# Mutating a helical minibinder against a PIN domain protein

The target was a PIN domain-containing protein from Cyanophyceae: MQTLFADTFYWVALIHAKDQWHRQVRAFSTLIQDYSLITTDLVLVEYLNFFAKFDQPMKQGVVNFYRQIQTSPNLQIISVDSYLIQSGVELYANRLDKGYSLTDCISMIVMKQMGIYEILTHDKHFTQENFRILFQDSNFNNLT

The starting design was a 63-residue minibinder: DSEELKEMLEVQIEVLEANQIRLERMRERAERAGGDSEAEIAELDRQIEKVKKLIKQTEEELQ

Folding the sequences together gives this model.
Amino acid sequence: MQTLFADTFYWVALIHAKDQWHRQVRAFSTLIQDYSLITTDLVLVEYLNFFAKFDQPMKQGVVNFYRQIQTSPNLQIISVDSYLIQSGVELYANRLDKGYSLTDCISMIVMKQMGIYEILTHDKHFTQENFRILFQDSNFNNLT
Amino acid sequence: DSEELKEMLEVQIEVLEANQIRLERMRERAERAGGDSEAEIAELDRQIEKVKKLIKQTEEELQ
Repeated sequence: MQTLFADTFYWVALIHAKDQWHRQVRAFSTLIQDYSLITTDLVLVEYLNFFAKFDQPMKQGVVNFYRQIQTSPNLQIISVDSYLIQSGVELYANRLDKGYSLTDCISMIVMKQMGIYEILTHDKHFTQENFRILFQDSNFNNLT
Repeated sequence: DSEELKEMLEVQIEVLEANQIRLERMRERAERAGGDSEAEIAELDRQIEKVKKLIKQTEEELQ
């Protein structure tokens, strides 16, 4: 069973048809139907916040999707407690030169604690901490 | 706009259909395992019915 971390990029691109990565992410989501996914509740907060200024029908759809994935048997949503926030702030402070968000730092910590090294994102910040990003510009390195 | 919303609803149906398949596979495995699986099977049946209702509702919104 393959386990992947799903970052804000993934959730936004999956549901937002005008995202430049929408078609690639939607297609990839069908290829990984048998995979397990991990995310955090903080990632899902960022997902909801991304759509804050969209119109009412779109925001209702965004909320409906959020509720639907709560029941997905292959998704585990990690609750971010004060310990994870504290650990995230430590990483943030130790990488001031890297431009990481606190959400990225917390995701990196969760991934290391769970032994997950592949992430559904385009964000190259994760490669700087030795994670493999699964969405790259046209030169996707294959996997042989 | 209405085209973007339609595509969002289509993605939601895809996710729900994948979840239905996962739940049905889990139910089949629980049946084959035998033993005291009745409570697990009943809960899986409840979840499958919930997903089916959500699919129907989302399909109605898509029209």

The binder's first helix lay across a largely helical site on the target. Binder residues L5, M8, V11 and V15 covered a nonpolar patch that included target L14, I15, M58 and F65. Beside this patch, binder D1 paired with target K18, and binder E7, E10 and E14 with target R26. Farther along, the helix passed target Q68 and reached the target loop containing S72, P73 and N74.

Every structure and binding outcome described here was computed, and none was measured. Each candidate carried one mutation and was compared with the parent sequence, meaning the best design up to that point.

## 1. R25H

According to the model, R25H likely had little effect on binding. The arginine, in the binder's first helix, had formed a salt bridge with target D34, whereas the shorter, mostly neutral histidine found no lasting partner. That ion pair apparently contributed little, and the parent sequence was kept.

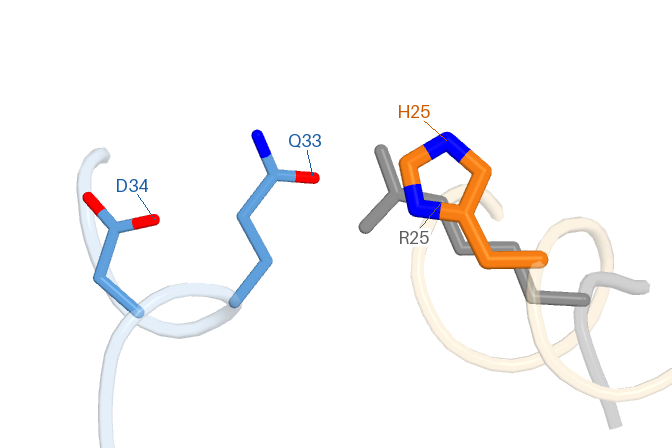
R25H is shown near target Q33 and D34, with the old side chain gray, the new one orange and target residues blue. Dashes in these pictures mark polar contacts in a single prediction; the description keeps to bonds found in a majority of the models.

## 2. T58V

T58V left the binder's predicted affinity about unchanged. The threonine, in the second helix, had only grazed target Q68, and valine, which has a methyl in place of the hydroxyl, made no persistent contact. There was probably little interaction to lose. Threonine stayed.

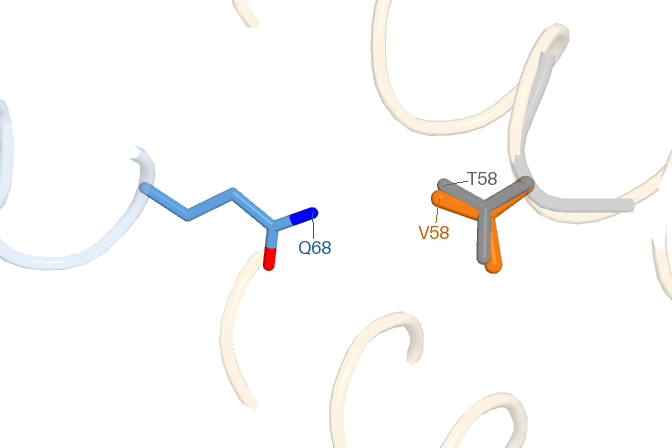
T58V is shown with target Q68.

## 3. L23H

The binding prediction for L23H was a gain. Both leucine and histidine rested against target P73 from the far end of the first helix, while elsewhere binder K50 gained contact with target T71. A more polar side chain may have suited this loop, or the binder may have settled differently, but the contacts did not establish the cause. This candidate became the parent sequence.

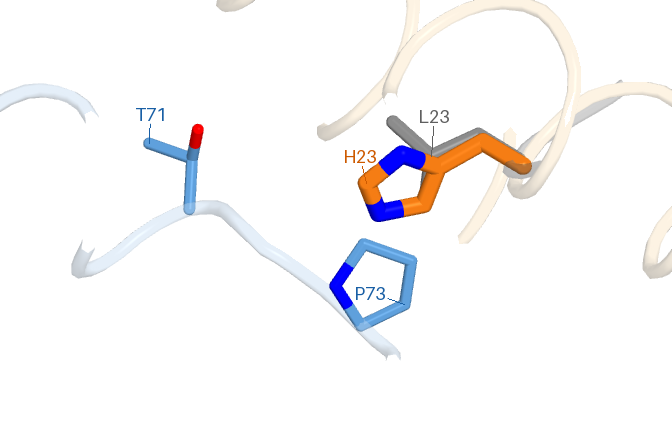
L23H is shown with target T71 and P73.

## 4. E4D

With E4D, the binder was expected to hold the target about as strongly as before. Near the start of the first helix, glutamate had hydrogen-bonded to target H16, lain against target K18 and M58, and formed a salt bridge with that lysine. Aspartate, one methylene shorter, kept all but the hydrogen bond, which therefore seemed dispensable. The mutation was not adopted.

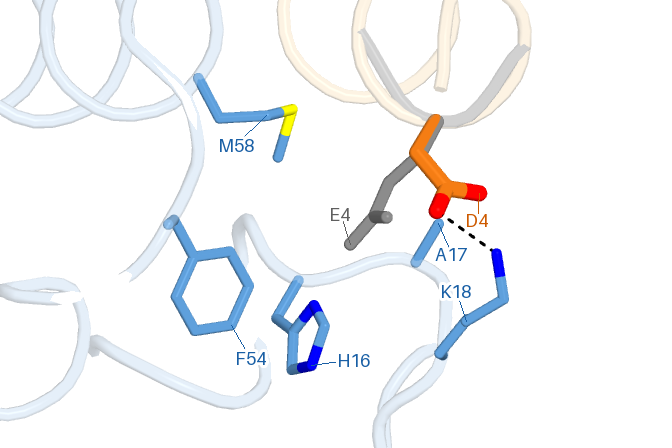
E4D is shown with target H16, K18 and M58.

## 5. K50R

In the case of K50R, predicted binding suffered. Lysine and arginine both reached from the second helix to target T71, so the contacts did not explain the difference. The broader guanidinium group may have fitted less well despite carrying the same charge. Lysine was retained.

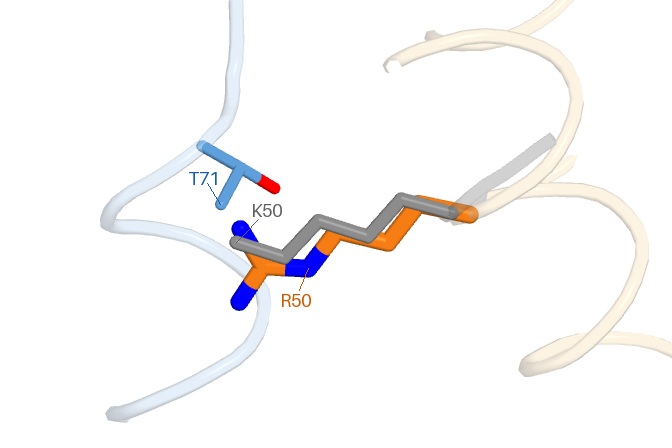
K50R is shown with target T71.

## 6. E14N

The model indicated that E14N likely diminished binding. Glutamate, midway along the first helix, had formed a salt bridge with target R26, but the shorter, uncharged asparagine only brushed target R26 and T30. Binder E7 gained packing against target H22, while binder L5 lost contact with target M58. Loss of the charge pair was the simplest explanation, and glutamate was kept.

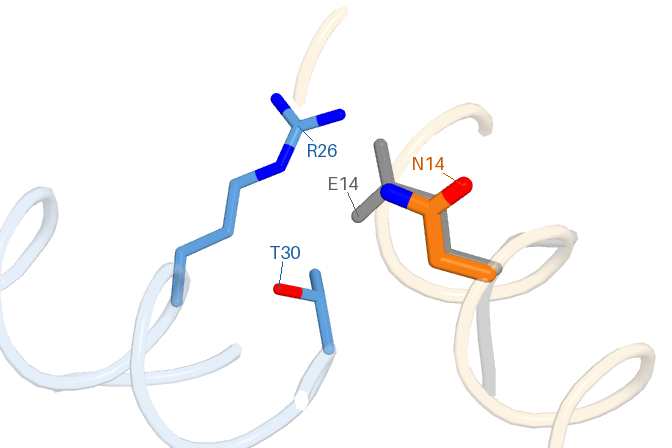
E14N is shown with target R26 and T30.

## 7. L54F

L54F raised the binder's predicted affinity. Leucine, in the second helix, had scarcely reached target Q68 and T71. Phenylalanine settled against both and against target R67, and binder V51 also came into contact with target T71.

The larger ring probably filled a gap between the helices of binder and target. Although these target residues are polar, their side chains contain hydrocarbon segments on which an aromatic ring can rest. L54F joined L23H in the parent sequence.

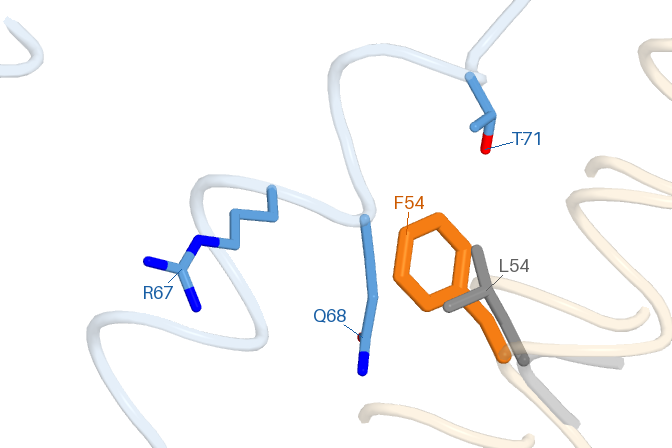
L54F is shown with target R67, Q68 and T71.

## 8. E4D

The binding prediction for E4D, now made in the parent sequence containing F54, was essentially no change. Aspartate again gave up the hydrogen bond to target H16 while preserving the salt bridge to target K18 and the packing against target K18 and M58. This agreed with candidate 4, and glutamate remained.

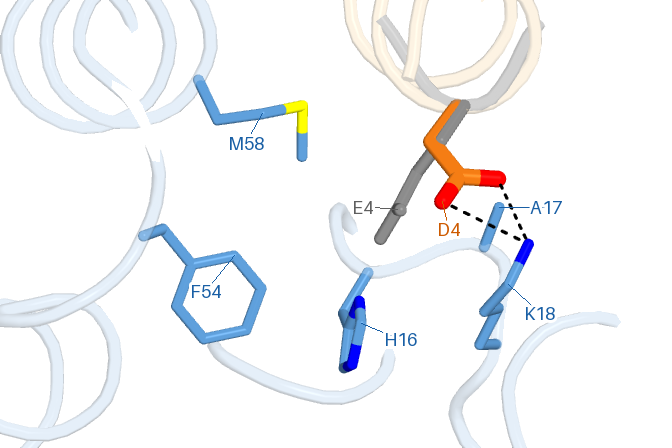
E4D is shown with target H16, A17, K18 and M58.

## 9. L5V

Carrying L5V, the binder was predicted to bind about as strongly as its parent sequence. Leucine, early in the first helix, had nestled against target P57 and M58, and valine did likewise. The smaller hydrophobic side chain seemed sufficient but offered no clear advantage, so leucine stayed.

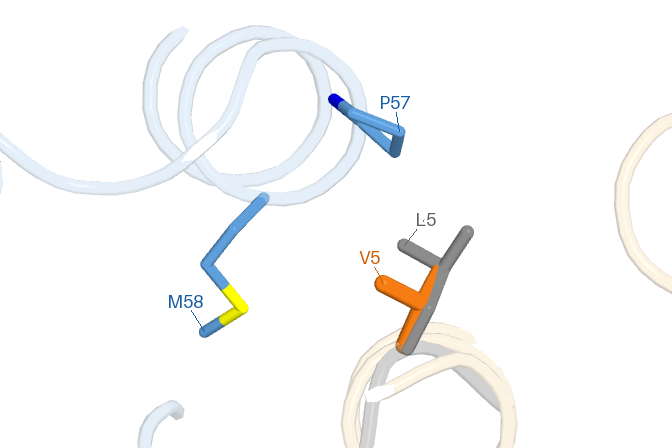
L5V is shown with target P57 and M58.

## 10. T58V

As for T58V in the current parent sequence, computed binding was largely unaffected. Unlike in candidate 2, the threonine now formed a hydrogen bond with target Q68, a residue that valine only skimmed. An interface hydrogen bond replaces bonds to water, which may explain why this one seemed to be worth little. Threonine was retained.

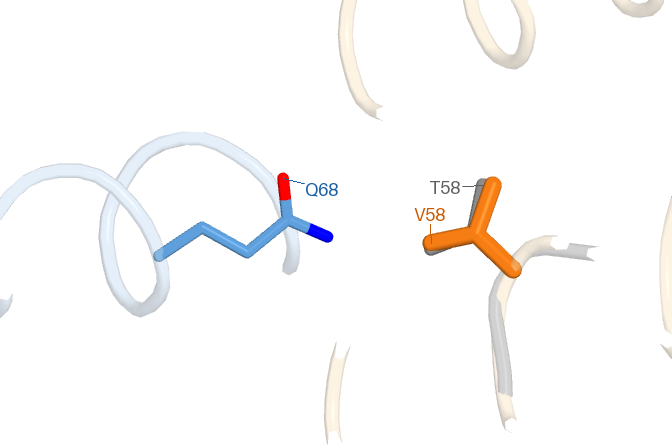
T58V is shown beside target Q68.

## 11. D1N

Judging from the model, D1N likely made little difference to binding. Aspartate, in the binder's N-terminal loop, had formed a salt bridge with target K18, whereas asparagine made only glancing contact with target D55 and M58. Chain ends are often mobile, so an ion pair there may have added little. The parent sequence stood.

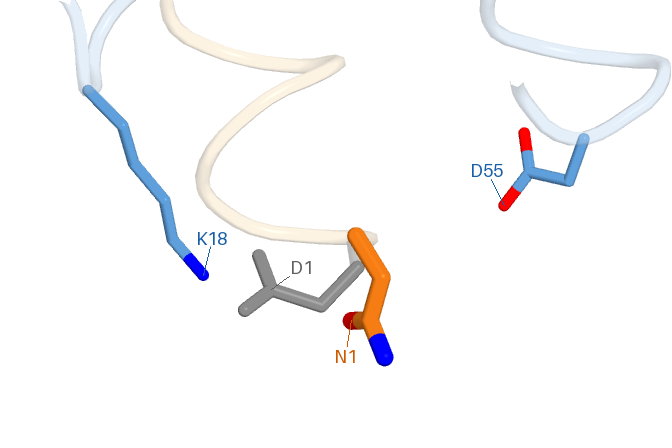
D1N is shown with target K18 and D55.

## 12. Q12M

Q12M lowered the binder's modelled affinity. From the first helix, glutamine had hydrogen-bonded to the backbone of target G61 and to target Q68, while lying against target F65 and Q68. Methionine touched target N64 and F65 but made neither bond, and binder F54 lost its contact with target R67.

The amide probably helped to position the binder in a way that a nonpolar side chain of similar length could not. Glutamine was kept.

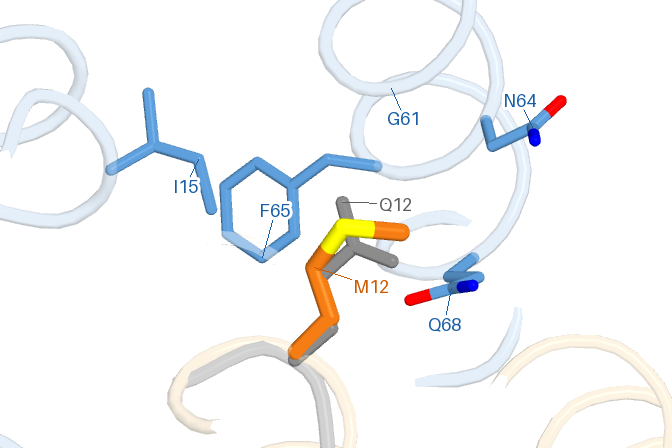
Q12M is shown with target G61, N64, F65 and Q68.

## 13. V15I

The computed verdict on V15I was no appreciable change in binding. Valine, in the middle of the first helix, had sat against target F65. Isoleucine kept that contact and also reached target L14, while binder R22 gained a hydrogen bond to the backbone of target Q33. The site appeared to have room for an extra carbon without rewarding it, and valine remained.

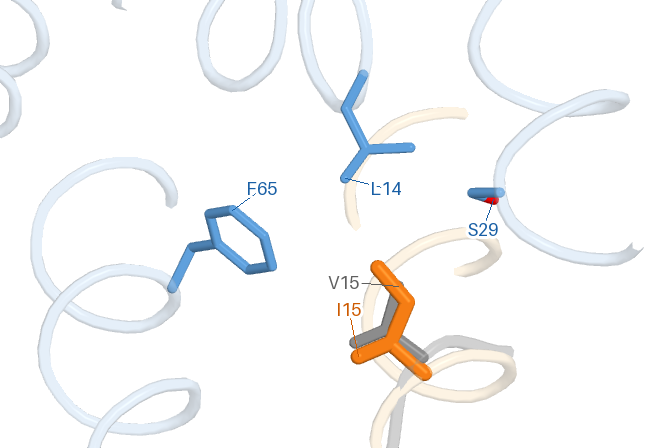
V15I is shown with target L14, S29 and F65.

## 14. E4S

After E4S, the binder was expected to bind about as tightly as before. Serine gave up glutamate's hydrogen bond to target H16 and salt bridge to target K18, and made only faint contact with target A17, K18 and M58. Elsewhere, binder R22 gained hydrogen bonds to target N74 and the backbone of target Q33.

Taken with E4D, this suggested a tolerant position, although the distant gains might have offset a local loss. The mutation was not carried forward.

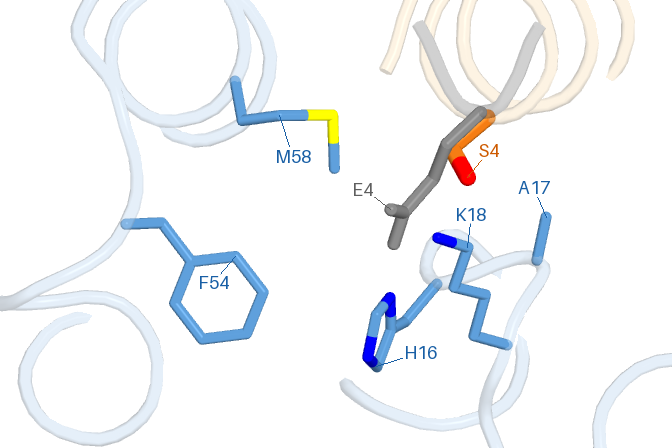
E4S is shown with target H16, A17, K18 and M58.

## 15. H23N

With H23N, predicted binding was more or less unaffected. Asparagine leaned on target P73 as histidine had, although binder V51 lost contact with target T71. An aromatic ring thus seemed unnecessary. Because histidine had earlier outperformed leucine, polarity was plausibly the useful property, though that comparison preceded L54F. Histidine stayed.

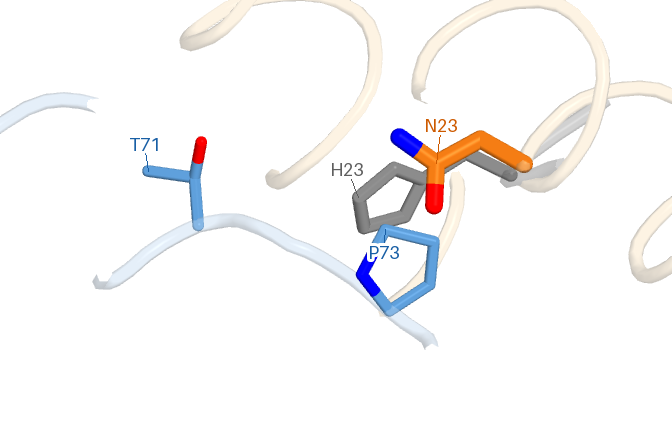
H23N is shown with target T71 and P73.

## 16. V51M

By the model's account, V51M likely weakened binding. Valine and methionine both met target T71 from the second helix, so the contacts alone gave no reason. The longer, more flexible methionine may have been harder to accommodate. Valine was retained.

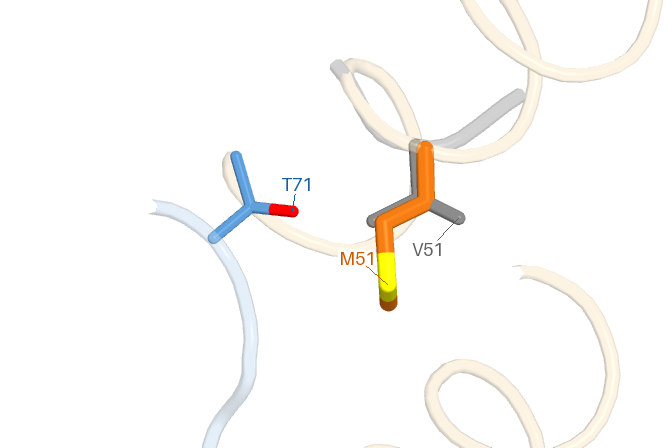
V51M is shown with target T71.

## The final design and the target's preferences

The best design was candidate 7, which carried L23H and L54F: DSEELKEMLEVQIEVLEANQIRHERMRERAERAGGDSEAEIAELDRQIEKVKKFIKQTEEELQ

Its predicted binding was far better than that of the starting design, and its interface was modelled with confidence.

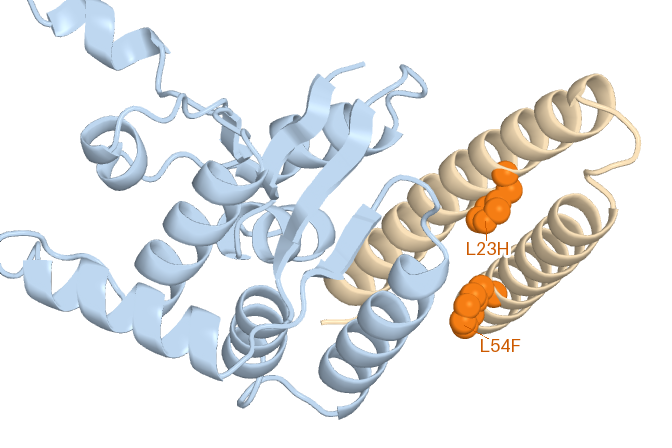
The whole final complex is shown with the target pale blue, the binder pale orange and the side chains that differ from the start as orange spheres.

On the binder's first helix, the predictions favored a hydrogen-bonding glutamine at position 12 for target G61 and Q68, an acidic residue at 14 for target R26, and histidine or asparagine at 23 against target P73. Hydrophobic binder residues at 5, 8, 11 and 15 covered the nonpolar patch, with small size changes tolerated at 5 and 15. Binder E7, M8, V11, L16, N19, R22 and M26 lay in the interface but were never mutated, so their requirements remained untested.

On the second helix, the predictions favored phenylalanine at 54 against target R67, Q68 and T71, with lysine at 50 and a compact valine at 51 beside target T71. They were largely indifferent to individual losses of polar contacts at binder positions 1, 4, 25 and 58. The changes they argued against were replacing the amide at binder position 12 with methionine, exchanging the glutamate at 14 for a short neutral residue, and enlarging the side chain at 50 or 51.